# Designing an antibody Fv against an EthD family reductase

This site on an EthD family reductase from the Bacteroidota/Chlorobiota group posed a problem of mixed chemistry. Acidic side chains lay among hydrophobic ones, across helices, loops and a strand. A binder had to cover the nonpolar surface without leaving buried charges or backbone groups short of partners.

Target sequence: MVKLVAMYKTPSDIEMFEKHYFEKHMPLVDVIPGLIKSEVSKLKVLPGTESEYYMMTEMYYEDMDAFNAAMGSPEGKASARDLANFAKNRVDFFLGKVK

Starting Fv: VH: DVQLQESGPSLVKPSQTLSLTCSVTGDSHTRVFFSWIRKFPGNRLEYMGFVNQYETPNYNPSLKSRISITRDTSKNQYYLDLNSVTTEDTATYYCANKQLRYWGQGTLVTVSA VL: DIVLTQSPATLSVTPGNSVSLSCRASQSLGNFLHWYQQKSHESPRLLIKYISVRESGIPSRFSGSGSGTDFTLSINSVETEDFGMYFCQQGSTLPYTFGGGTKLEIK

The structures and outcomes here all came from computation, and none was confirmed by experiment. Binder residues are marked HC (heavy chain) or LC (light chain) and numbered sequentially along each chain; unmarked residues belong to the target. Each trial was built on, and compared with, the best design so far.

## 1. LC S92E

LC S92, in CDR-L3, only grazed P33 and E75. With glutamate there, the design came out far behind in the prediction. The new side chain merely brushed P33, P74 and E75. Although the HC gained contacts elsewhere, placing a negative charge near E75 may have cost more.

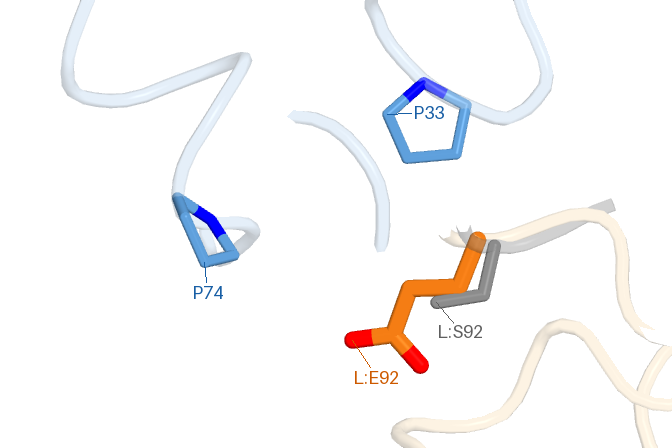
LC S92E near P33 and P74, with the old side chain in gray, the new one in orange and target residues in blue. Here and below, any dashes link polar atoms that lie close in one sampled model; the text follows the consensus of the predictions, so the two can differ.

## 2. HC N52T

HC N52, in CDR-H2, lay against D30 and hydrogen-bonded to it. The threonine variant fell far behind, and no reliable pose emerged. Shorter and branched, threonine probably could not reproduce the amide's bond to this helix aspartate.

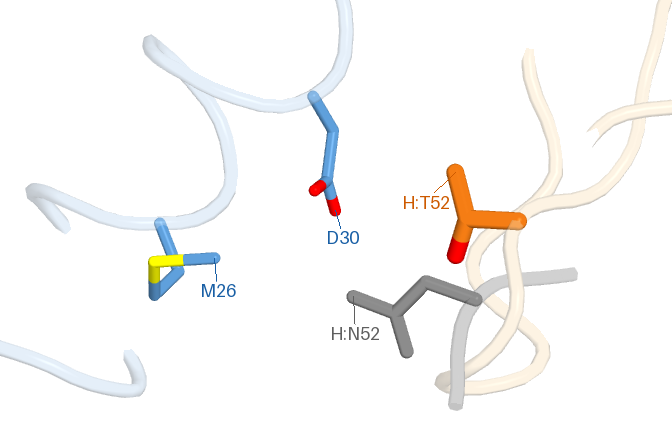
HC N52T with M26 and D30.

## 3. HC F33Y and LC G91S

HC F33, in CDR-H1, rested on D30, while LC G91, in CDR-L3, skimmed P33. Together the mutations came out behind. The tyrosine hydrogen-bonded to D30 and reached K37, and the serine lightly touched P33 and G34. HC Q53, however, lost a hydrogen bond to S38, which may have offset the gain.

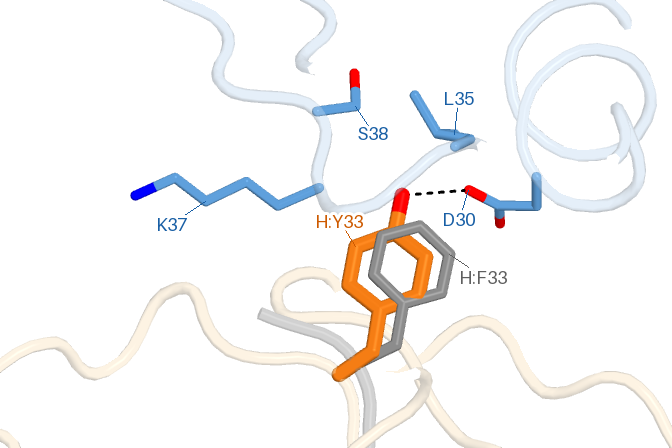
HC F33Y with D30, L35, K37 and S38.

## 4. HC V32Y

HC V32, in CDR-H1, leaned on K37 in the target's strand. Tyrosine came out ahead in the prediction and was carried forward. It also lay on K37, plausibly offering a broader face to the lysine's hydrocarbon stem. New contacts joined HC R31 to K37, HC F33 to L35 and HC K98 to the I32 backbone, but these had also appeared in trial 1, so they were not enough to explain the gain.

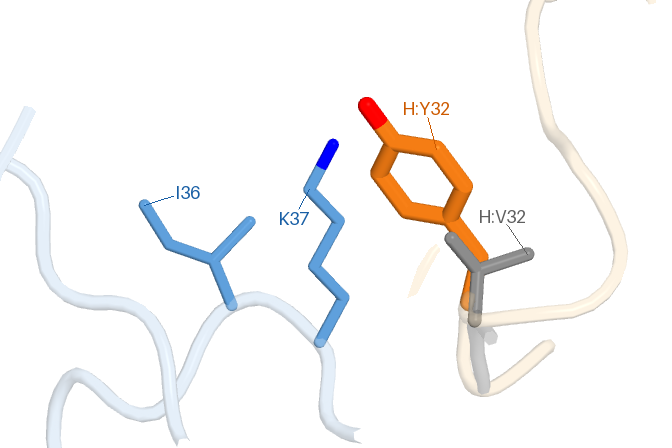
HC V32Y with I36 and K37.

## 5. HC N52H and HC Q53L

These CDR-H2 neighbours supplied hydrogen bonds, HC N52 to D30 and HC Q53 to both the side chain and backbone of S38. Replacing them put the design far behind. Histidine only grazed M26, D30 and S38, and leucine found no lasting contact. Losing both polar anchors was the likely cause.

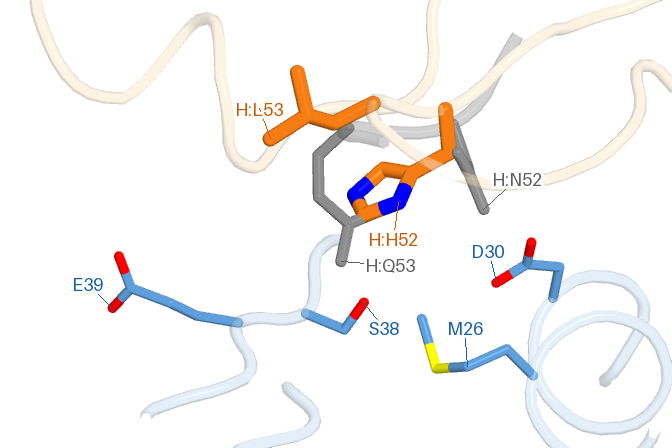
HC N52H and HC Q53L with M26, D30, S38 and E39.

## 6. HC R31S and HC Q53N

HC R31, in CDR-H1, lay along K37 and E39, formed a salt bridge with E39, and hydrogen-bonded to Y60 and, backbone to backbone, to S38. HC Q53 also bonded to S38. This pair came out behind. The serine had no stable contact, and the asparagine, one carbon shorter than glutamine, scarcely reached S38. Both holds on the strand had apparently loosened.

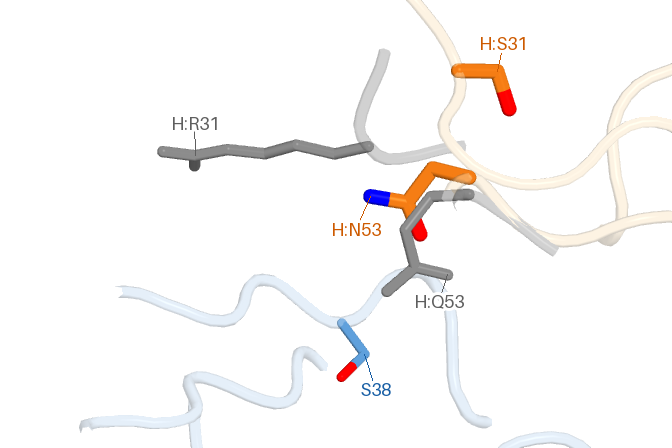
HC R31S and HC Q53N near S38, with the old binder laid onto the new pose.

## 7. HC R31F and HC Y32H

HC R31 engaged the strand from K37 to E39, and HC Y32 covered K37. The double mutant came out about level and was not kept. Phenylalanine made no consistent contact, but histidine met K37 and E39 and bonded to the S38 backbone. That may have made up for the lost arginine and for several contacts missing from CDR-H2.

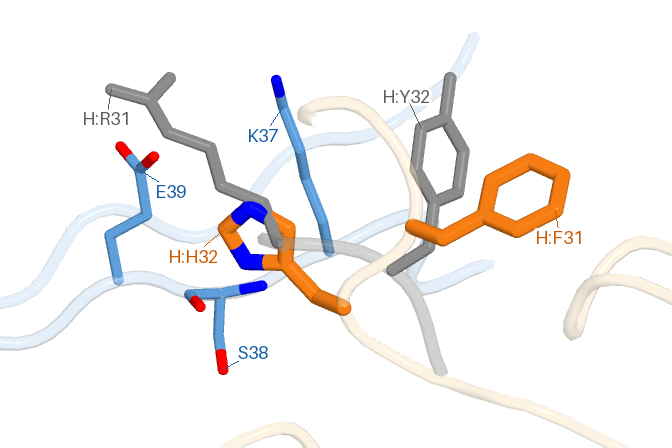
HC R31F and HC Y32H with K37, S38 and E39, with the old binder laid onto the new pose.

## 8. LC N31M and LC F32V

In CDR-L1, LC N31 brushed D65, A66 and A69, while LC F32 spanned P33, G34, A69 and A70. The prediction placed this variant far behind. Valine held only P33, methionine just grazed A69, and LC K49 and LC Y50 no longer packed against E62. Valine was probably too small to bridge the target's loop and helix.

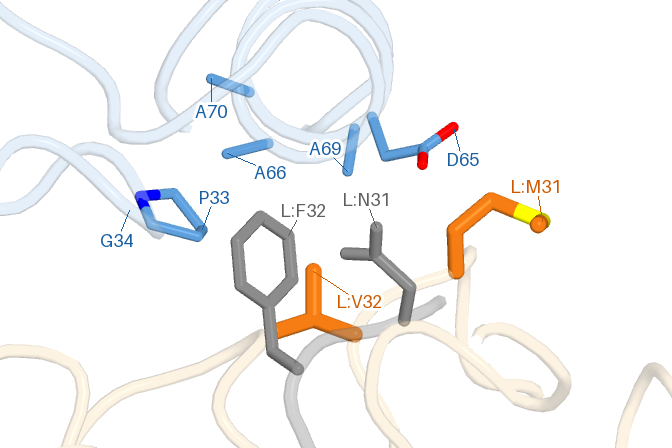
LC F32V and LC N31M with P33, G34, A69 and A70.

## 9. HC Y32K and HC Y54R

HC Y32 rested on K37, and HC Y54, in CDR-H2, lay against M26 and V40 and bonded to the V40 backbone. With both replaced, the design came out far behind and had no trustworthy pose. Lysine may have been repelled by K37, and arginine may have suited the hydrophobic patch poorly.

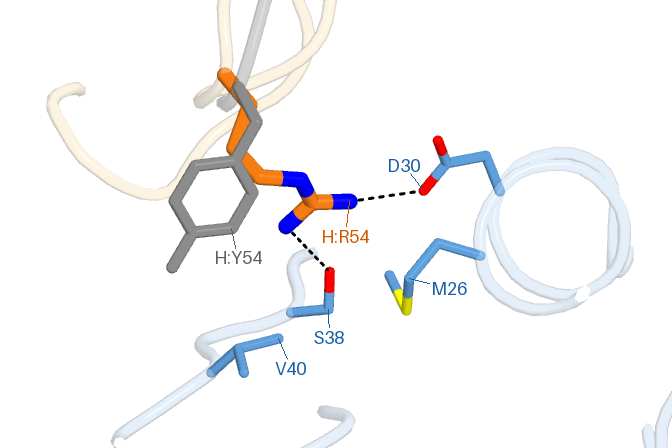
HC Y54R with M26, D30, S38 and V40.

## 10. HC F33S and HC N52I

HC F33 covered D30 and L35, and HC N52 hydrogen-bonded to D30. This combination also landed far behind, with no dependable pose. Serine lacked the ring's surface and isoleucine had no side-chain donor, so D30 presumably lost both its cover and a polar partner.

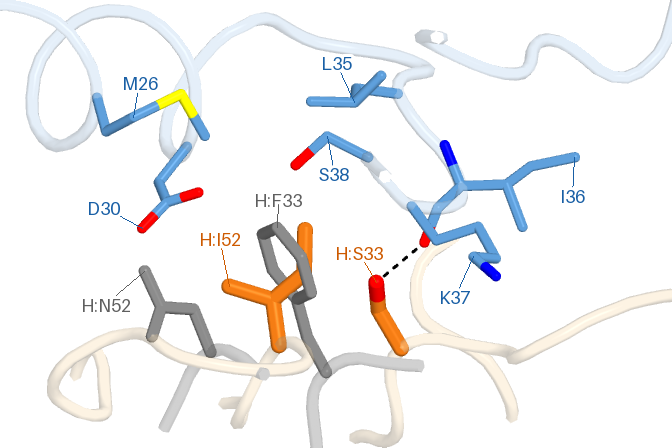
HC F33S and HC N52I with D30, L35 and nearby target residues.

## 11. HC R31L and HC Y54N

HC R31 held the strand around E39, while HC Y54 contacted M26 and V40. The pair came out far behind in the prediction. Leucine made no lasting contact, and asparagine kept only M26. In CDR-H3, HC K98 and HC Q99 lost bonds to the I32 and L35 backbones, respectively, suggesting that the disturbance had spread.

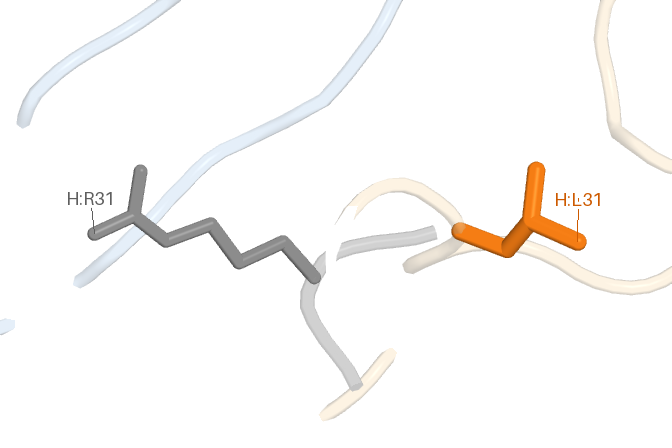
HC R31L, with the old binder laid onto the new pose and no target residue close enough to draw.

## 12. HC R31S and LC L94V

HC R31 provided the E39 salt bridge and bonds to Y60 and S38; LC L94, in CDR-L3, touched V31. This design came out ahead, and both mutations were kept. Valine still met V31. Serine gave up the salt bridge and the Y60 bond but stayed against K37 and E39 and preserved the backbone bond to S38.

Close backbone pairing thus seemed to matter more than charge. The same serine had lost contact in trial 6, hinting that it relied on HC Q53 to hold the strand. Neither mutation was tested alone, so neither could be credited with the gain.

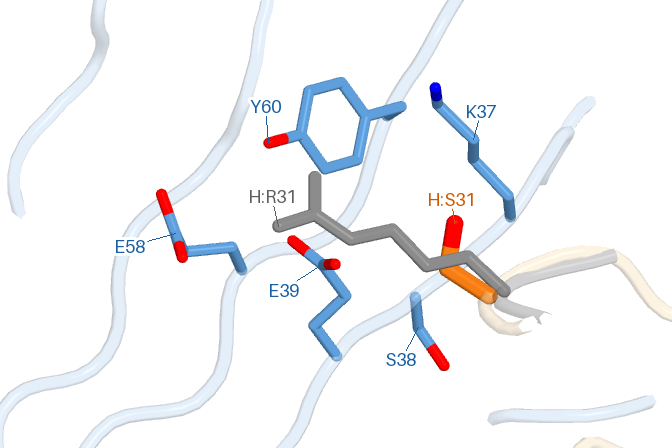
HC R31S with K37, S38, E39, E58 and Y60.

## 13. LC N31R and LC F32Y

LC N31 skirted the helix at D65, A66 and A69, and LC F32 linked P33 and G34 to A69 and A70. The variant finished behind. Arginine lay on D65 and A69 and bonded to the D65 backbone. Tyrosine bonded to the A70 backbone but packed only against P33, and LC Y50 lost E62 and A66. The added hydrogen bonds apparently did not repay the lost packing.

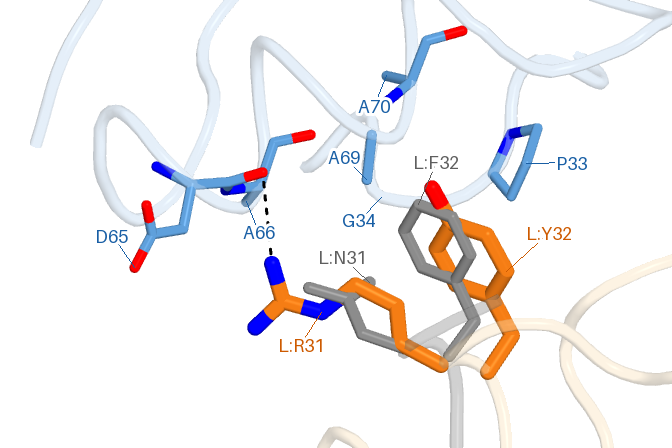
LC F32Y and LC N31R with P33, D65, A69 and A70.

## 14. LC N31D and LC K49R

LC N31 lightly touched D65, A66 and A69, and the framework residue LC K49 formed a salt bridge with E62. These mutations came out behind. Arginine kept the bridge and aspartate settled on A69, while LC F32 lost A70. A new negative charge near D65 was a possible culprit.

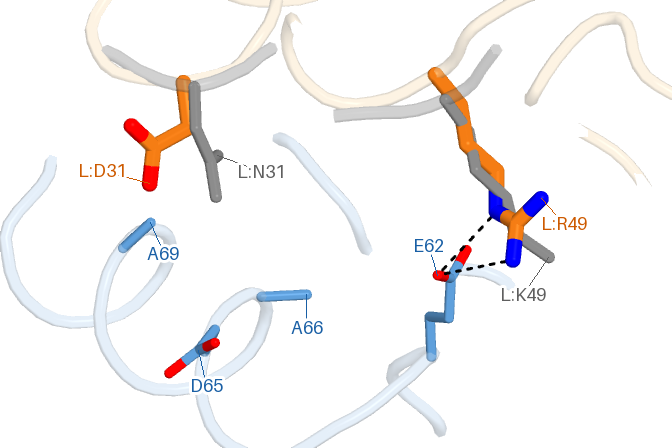
LC K49R and LC N31D with E62, D65, A66 and A69.

## 15. HC Y54N

In the best design so far, HC Y54 lay across F22, M26 and V40. Asparagine came out roughly even and was not adopted. It retained F22 and M26, while HC Q53 traded its S38 hydrogen bonds for packing. The ring appeared dispensable here, suggesting that the loss in trial 11 involved HC R31L or the combination.

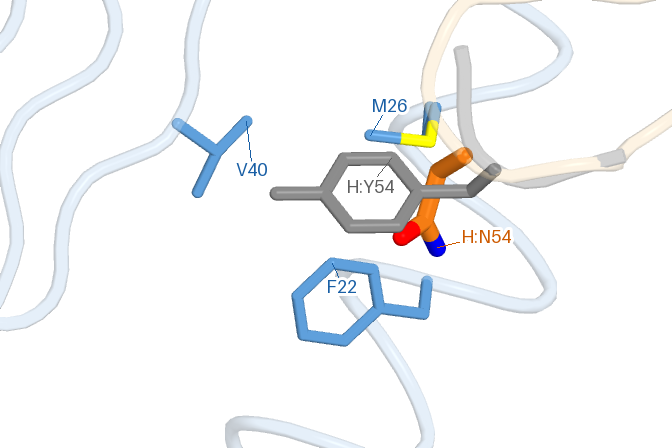
HC Y54N with F22, M26 and V40.

## 16. HC F50W and HC Y54L

HC F50, in CDR-H2, rested on D30, and HC Y54 covered F22, M26 and V40. Together these mutations came out ahead in the prediction and were kept. Tryptophan extended from D30 to V31, and leucine fitted against F22 and V40. HC F33 and HC Q53 gained packing on S38, though the latter lost its bond to the S38 side chain. A better nonpolar fit was the likely reason, with each mutation's share unresolved.

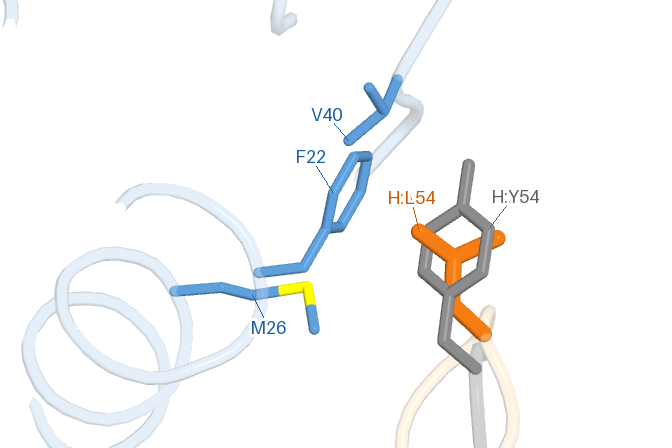
HC Y54L with F22, M26 and V40.

## The best design and what the target wants

The best design combined HC R31S, HC V32Y, HC F50W, HC Y54L and LC L94V. It came out far ahead of the start, with a confidently predicted interface.

Final Fv: VH: DVQLQESGPSLVKPSQTLSLTCSVTGDSHTSYFFSWIRKFPGNRLEYMGWVNQLETPNYNPSLKSRISITRDTSKNQYYLDLNSVTTEDTATYYCANKQLRYWGQGTLVTVSA VL: DIVLTQSPATLSVTPGNSVSLSCRASQSLGNFLHWYQQKSHESPRLLIKYISVRESGIPSRFSGSGSGTDFTLSINSVETEDFGMYFCQQGSTVPYTFGGGTKLEIK

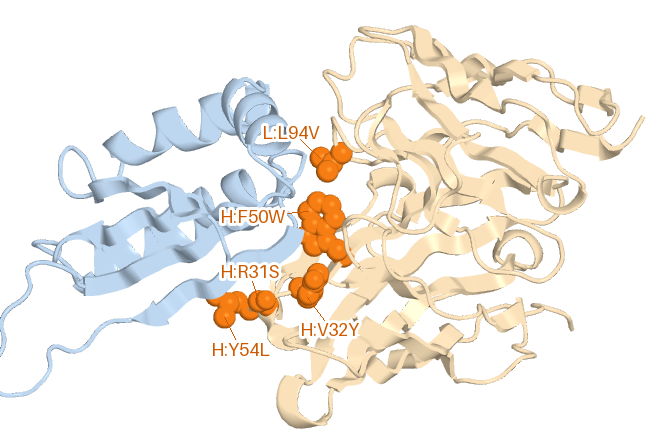
The final complex, with the target in pale blue, the binder in pale orange and side chains that differ from the start as orange spheres.

The predictions favored surrounding D30 with an asparagine at HC 52 and aromatic rings at HC 33 and HC 50. Along the strand, they favored tyrosine at HC 32 against K37, glutamine at HC 53 beside S38, and an HC 31 that kept its backbone bond to S38, for which serine could suffice. HC K98 and HC Q99 supplied further bonds to the backbone around L35.

Nonpolar patches were well served by leucine at HC 54, valine at LC 94 and phenylalanine at LC 32, while LC K49 and LC Y50 engaged E62. The predictions argued against replacing HC N52 or adding acids near E75 and D65, and against trading broad packing for extra hydrogen bonds, although much of this evidence came from paired mutations.